User: Which surface of the Aquirufa molybdenum cofactor guanylyltransferase does this 80-residue minibinder cover?

Target: MIGLVMAGGKSLRMGSDKGLLVTKTGEIWAKSAWNKLQSCGIKSYVGINPLQTPSYSPHIPPANIILDHPDIVAPGPIQGILSAHLSYPKEDILVLACDMPNMEISCLQDLMEFRNSQPNALAWVYQNGDQIEPMCAIYSANGLEKLTALLEKKELIPTSLISILNRLQAAIKPVSAENTKNFINCNTPEEIN

Starting binder: MIERLLRELEEADTPAALRRAIRETIRFFRERGAMQEELEDLEDYARENLKNARVYGIWVLREYERMMWARGLDPENAAR

Predicted complex (target, then binder):
């Protein structure tokens, strides 16, 4: 299993990149998320568009970057996930967005334990109230292989991660009331706590 | 020559073939004095992550083509 920080995609279209926002300790948000995944004991990467390379290369080692693959033509965050799958086709992928800077390592480890308890599922996702959390989820290598095949046939529609997790019949883990703060999306460094 | 470089990057099935295609891509841009900032990152990828070097090399070649065509220039004739 590998970890993947999602730092590409919609932020570039809006002209901002939350992954480059800086914590109080001087790390970019993407590196902070990457370090959390590394602390789970899994080899981890930051997924970016090639356009972002000059912005990220000062902060993330080149060995720990995964670039959006030109053969993966899909809108949204599924492009980065399938690009990582092409690079590591036998690995399950733990996905983490960089805009949940309050995410705790224990919450990620609990998701990994849930995966171990349900080894035949194609994906594992937290549910926070009525919403699943697709940007803190594990996608199986087998599930990603199926999605890649559908994409090649132009049959992967819709491409939202919620729709994809429903198609994979993802195993659902409820977020406990004490852990809901882990899933708060932040837009500015001042919101982190 | 750009199409040949793209094909060699895409079709390289050994580390040696891929490193050769990357070196030829770097040489192409150095001879033309183009994409110099991007070449630094391409060289870093080539040292530390060949999969990224393939993807980034392809992206740099296609970006150069787009920029040259947008200026009405032939990407193959960089002596201009």
């Amino acid at each position: 299993m590998i970890g993947l920080v999602m730092a590409g995609g919609k932020s570039l279209r809006m002209g901002s990149d939350k992954g480059l926002l800086v914590t109080k300790t001087g790390e970019i948000w993407a590196k902070s998320a990457w370090n959390k995944l590394q602390s789970c004991g899994i080899k981890s990467y930051v997924g970016i568009n090639p356009l972002q390379t000059p912005s990220y290369s000062p902060h993330i080692p080149p060995a720990n970057i995964i670039l959006d693959h030109p053969d993966i033509v899909a809108p949204g965050p599924i492009q980065g996930i399938l690009s990582a799958h092409l690079s590591y086709p036998k690995e399950d992928i733990l996905v983490l967005a960089c805009d949940m800077p309050n995410m705790e390592i224990s919450c990620l480890q609990d998701l990994m334990e849930f995966r171990n308890s349900q080894p035949n599922a194609l994906a594992w996702v937290y549910q926070n109230g009525d919403q699943i959390e697709p940007m803190c989820a594990i996608y199986s290598a087998n599930g990603l292989e199926k999605l890649t095949a559908l994409l090649e046939k132009k049959e992967l529609i819709p491409t939202s991660l919620i729709s994809i997790l429903n198609r994979l019949q993802a195993a659902i883990k409820p977020v406990s009331a004490e852990n809901t703060k882990n899933f708060i999306n932040c837009n500015t460094p001042e919101e982190i706590n | 020559m750009i199409e040949r470089l793209l094909r060699e990057l895409e079709e390289a099935d050994t580390p040696a073939a891929l490193r050769r295609a990357i070196r030829e891509t770097i040489r192409f841009f150095r001879e033309r004095g183009a994409m110099q900032e991007e070449l630094e990152d391409l060289e870093d990828y080539a040292r530390e992550n060949l999969k990224n070097a393939r993807v980034y090399g392809i992206w740099v070649l296609r970006e150069y083509e787009r920029m040259m065509w947008a200026r009405g220039l032939d990407p193959e004739n960089a002596a201009r």

Expert: It covers a helical stretch of the target from P50 to S57, the strand residues I65 and L67, the loops around P62 and P70, and S87. This patch mixes prolines and aliphatic side chains with hydroxyls and accessible backbone, and the binder meets it mainly with helices 3 and 4. Every structure and outcome here is inferred by computation, not measured.

User: What does Y45L do to the binder?

Expert: Y45L ranks far worse than the start. Binder Y45, on helix 3, hydrogen-bonds to target T53 and lies against T53, P62, I65 and L67. With leucine, the binder cannot be placed reliably. Hydrophobicity alone seems a poor substitute for tyrosine's ring and hydroxyl.

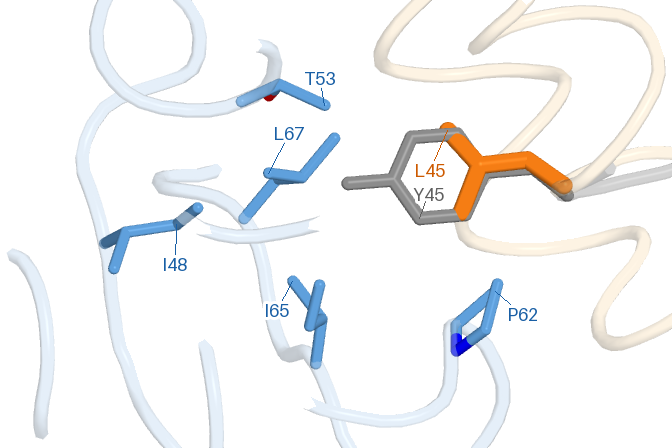
Y45L, with the old side chain in gray, the new one in orange, and target I48, T53, P62, I65 and L67 in blue. Throughout, dashed lines are the polar contacts of just the one model drawn; the text goes by what most predictions agree on, which may be fewer bonds.

User: And Y45H?

Expert: Predicted affinity is lower, and the binding mode is again uncertain. Histidine offers a ring and can hydrogen-bond, but it is shorter and more polar, so it may not span the distance from target T53 to the nonpolar residues nearby. The start remains the working design.

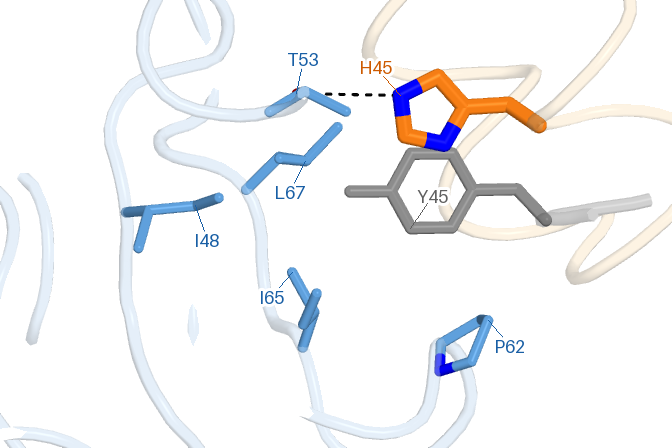
Y45H beside target I48, T53, P62, I65 and L67.

User: How does D41F fare?

Expert: The modelled interaction gets much stronger. On binder helix 3, aspartate touches target T53 and hydrogen-bonds to S57. Phenylalanine gives up that bond and rests across T53, P54 and S57. Aromatic rings pair well with proline, and covering this surface probably costs less with a nonpolar group than with a charge. D41F joins the working design.

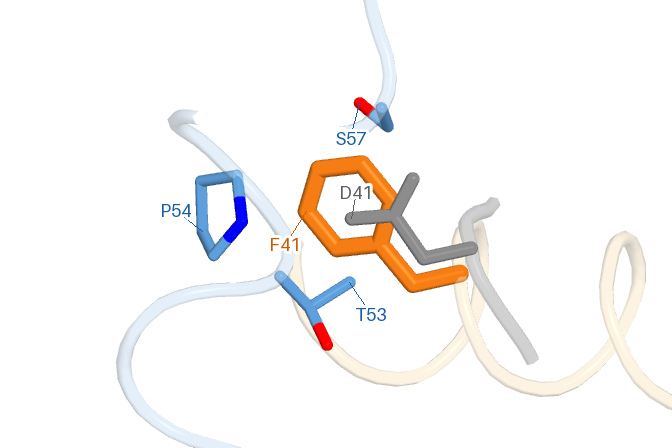
D41F with target T53, P54 and S57.

User: What about N52D?

Expert: This swap is far inferior by the score, so N52 stays. From binder helix 4, it hydrogen-bonds to the backbone of target P62 and I65 and touches L67. Aspartate yields no dependable placement. It has a similar shape but cannot donate hydrogen bonds, and would likely bury a negative charge near backbone carbonyls.

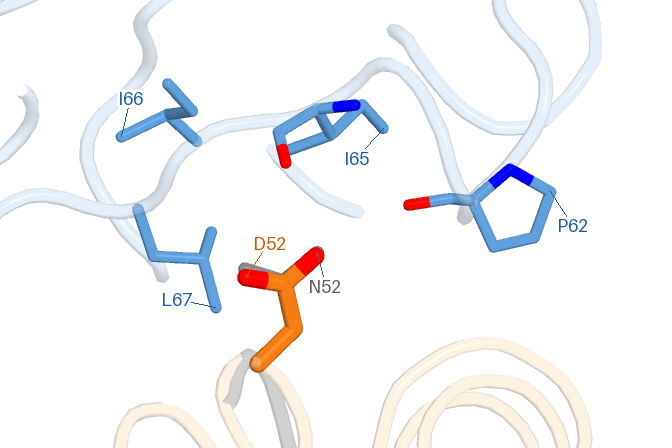
N52D laid onto the earlier design's pose, with target P62, I65, I66 and L67.

User: What happens with K51R?

Expert: It ranks about the same. Binder K51, on helix 4, contacts target S87 and hydrogen-bonds to its backbone. Arginine does likewise and also reaches target Y88, adding packing and a hydrogen bond. The extra contacts bring no evident benefit, and the working design keeps lysine.

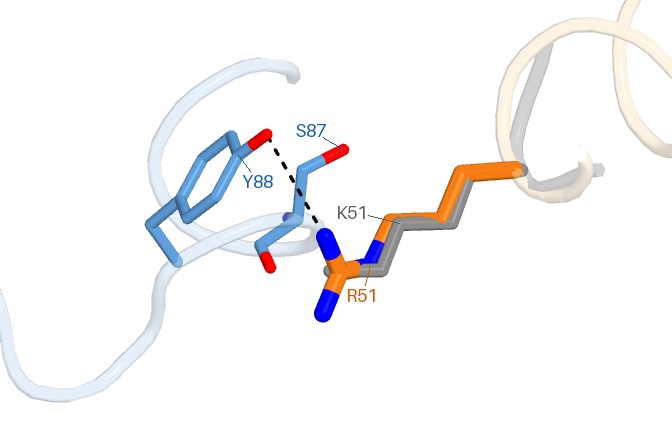
K51R next to target S87 and Y88.

User: How does F41A compare with the working design?

Expert: Predicted affinity is much lower. Where the binder's ring covers target T53, P54 and S57, alanine only grazes T53. Binder N49 gains a hydrogen bond to the backbone of target P62, but this apparently cannot repay the lost packing.

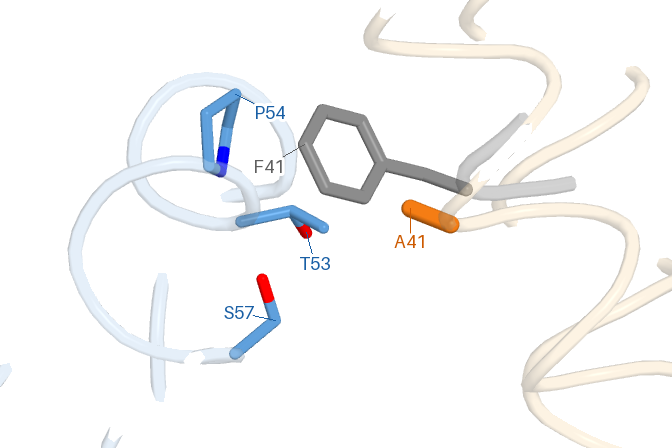
F41A facing target T53, P54 and S57.

User: And F41R?

Expert: F41R ranks worse. Arginine still lies against target T53 and P54 but misses S57. Its long side chain may supply some of the coverage that alanine lacks, though a flexible, charged group seems less suited here than a nonpolar ring. Binder F41 is retained.

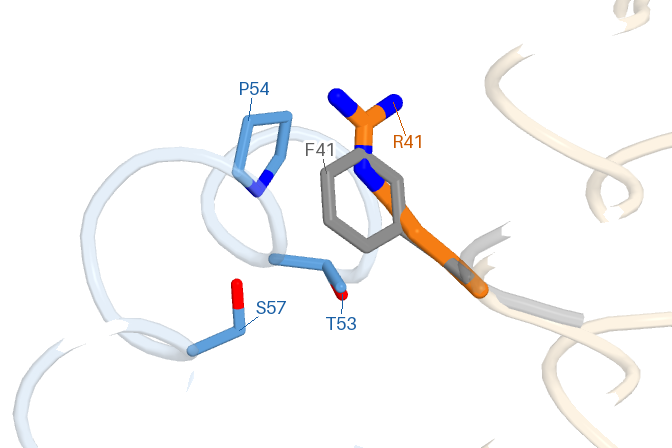
F41R alongside target T53, P54 and S57.

User: What comes of E10R?

Expert: It is superior by the score and is carried forward. Glutamate on binder helix 1 sits near target D71, another negative charge, whereas arginine forms a salt bridge with it. Turning repulsion into attraction plausibly explains the gain, even though binder F41 loses touch with target S57.

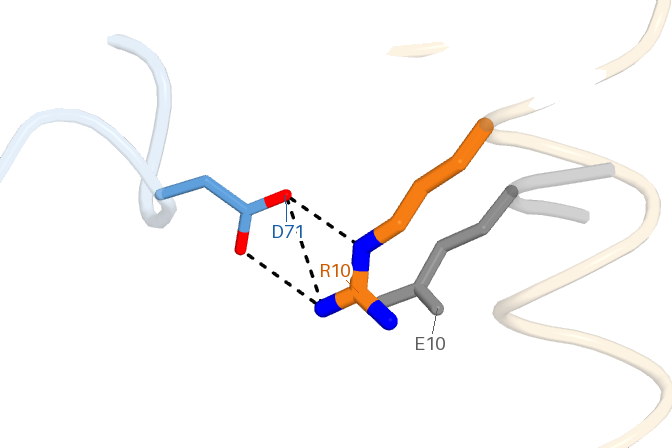
E10R near target D71.

User: Where does K51P land?

Expert: Predicted affinity is essentially unchanged. Proline loses lysine's hydrogen bond to the backbone of target S87 and hardly reaches that residue. Meanwhile, binder N49 gains bonds to the backbone of target P62 and I65, and binder N52 loses its bond to P62. Proline may be tolerated because it sits near the start of helix 4, and the S87 bond looks dispensable. The swap is not kept.

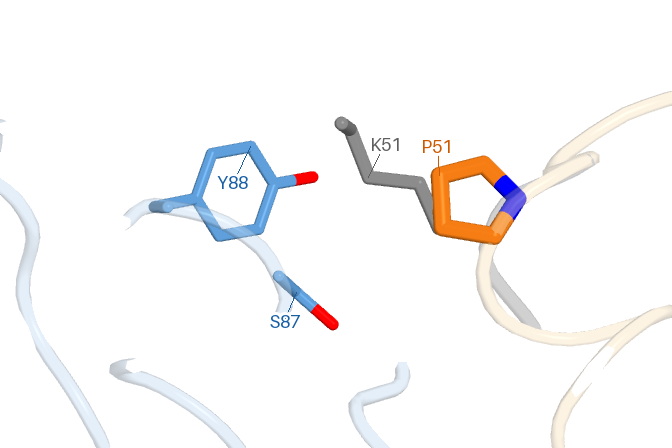
K51P with target S87 and Y88.

User: What is the result of N52R?

Expert: The modelled interaction gets far weaker, and the working design stands. Asparagine fits against target P62, I65 and L67, but with arginine no trustworthy arrangement emerges. Although arginine can donate hydrogen bonds, its bulk and charge are probably hard to accommodate so close to the target's backbone.

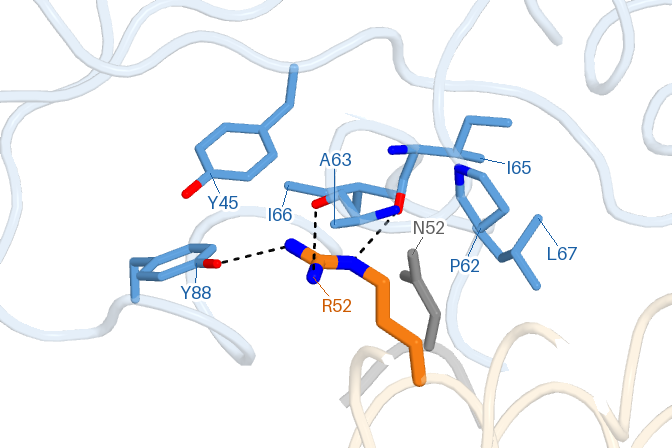
N52R among the target's Y45, P62, A63, I65, I66, L67 and Y88.

User: How about R10Q?

Expert: This step ranks worse. Glutamine makes no lasting contact with the target, so the salt bridge to D71 disappears, while binder F41 regains target S57. Since a neutral residue falls short, binder R10 appears to contribute attraction beyond simply removing glutamate's charge, and it stays.

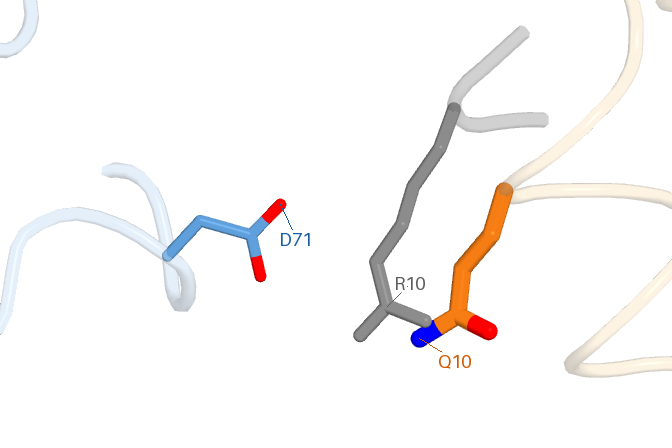
R10Q and target D71.

User: What does V55I do?

Expert: It is inferior by the score, so valine remains. On binder helix 4, V55 contacts target L67 and H69, and isoleucine adds P70. Binder F41 also picks up target S57, but binder R62 loses its salt bridge to target D71. The extra bulk may shift the helix enough to disturb that pairing.

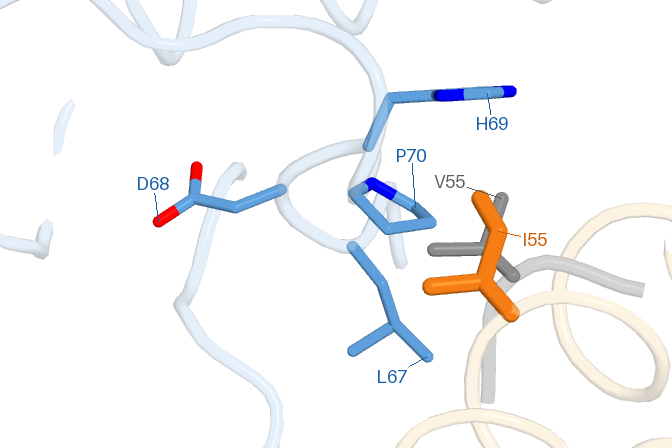
V55I beside target L67, D68, H69 and P70.

User: And W59M?

Expert: Predicted affinity is far lower. From binder helix 4, methionine touches target P50 and L51, as tryptophan does. Elsewhere, binder R10 and R62 both lose their salt bridges to target D71. Binder F41 gains target S57, binder V55 gains target P70, and binder N52 bonds to the backbone of target L67, without making up the difference. The broad indole may hold the binder in an orientation that lets the charges meet. W59 is kept.

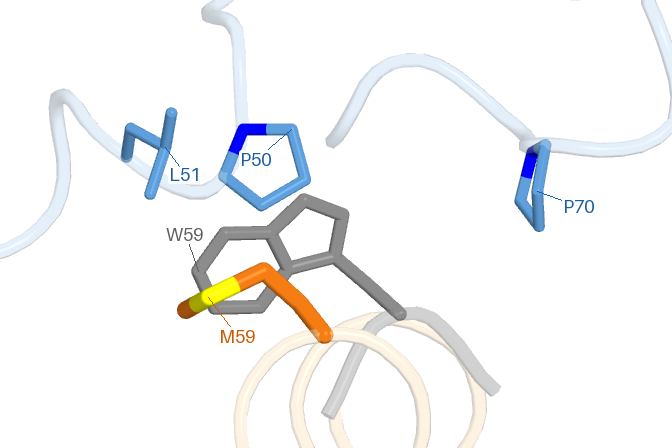
W59M with target P50, L51 and P70.

User: How does N52A fare?

Expert: N52A ranks far better and enters the working design. Alanine keeps the contact with target L67 while giving up the hydrogen bonds to the backbone of P62 and I65. Binder N49, in the adjacent loop, now bonds to that same backbone, and binder F41 regains target S57. A small, neutral side chain may let the surfaces settle together while N49 satisfies the polar groups. That reading also fits the large losses with charged aspartate and bulky, charged arginine.

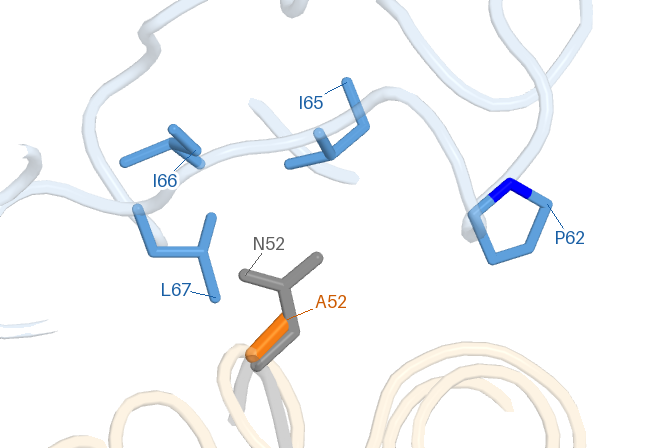
N52A facing target P62, I65, I66 and L67.

User: What happens with D44V?

Expert: The modelled interaction stays about level. Aspartate on binder helix 3 only brushes target P62. Valine makes fuller contact with it, but binder E48 loses its contact with target A63. These changes may offset each other, and the swap is not carried forward.

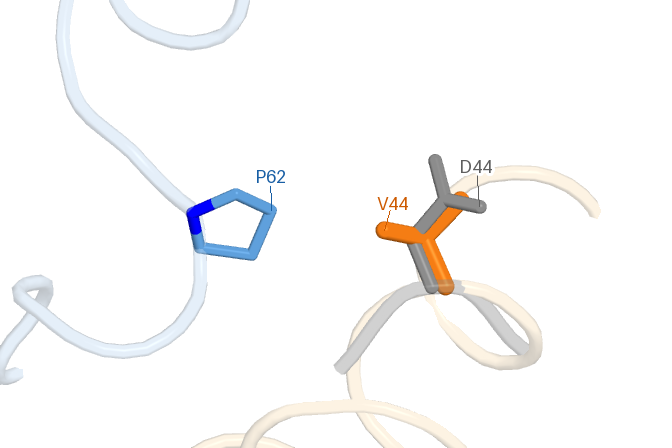
D44V next to target P62.

User: Which design ranks best overall?

Expert: The binder carrying E10R/D41F/N52A. It ranks far better than the start, and its interface is predicted with confidence.

Its sequence: MIERLLRELREADTPAALRRAIRETIRFFRERGAMQEELEFLEDYARENLKAARVYGIWVLREYERMMWARGLDPENAAR

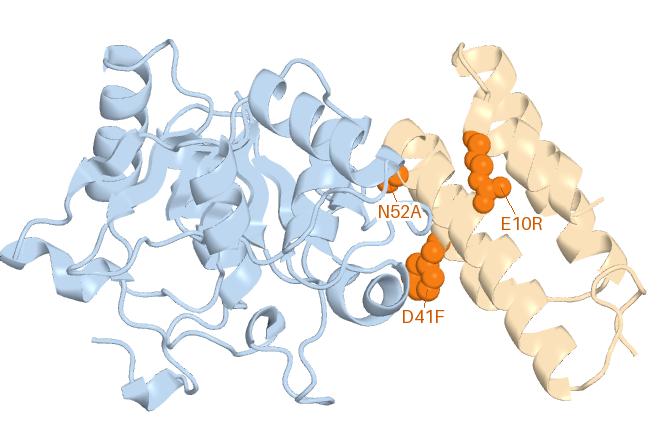
The whole final complex, with the target in pale blue, the binder in pale orange and the side chains of E10R/D41F/N52A as orange spheres.

User: What does this target want from a binder?

Expert: The predictions favor large aromatic side chains over its proline-rich surface: binder F41 across target T53, P54 and S57, binder Y45 between target T53 and the P62, I65 and L67 patch, and binder W59 on target P50 and L51. Every alternative tried at these positions ranks worse.

They also favor positive charge near target D71, supplied by binder R10 and R62, though only position 10 is tested directly. Against target L67, modest size is preferred: alanine at binder position 52 and valine at 55, with binder N49 supplying hydrogen bonds to the nearby target backbone. Binder E48, Y56 and I58 also line the interface, but no swap tests them, while positions 44 and 51 tolerate the changes tried.

The things to avoid in the binder are shrinking the aromatic residues, placing an acid near target D71, putting charge or bulk at position 52, and enlarging V55 to isoleucine. An added contact does not by itself raise predicted affinity, so each swap is best judged by what happens across the whole interface.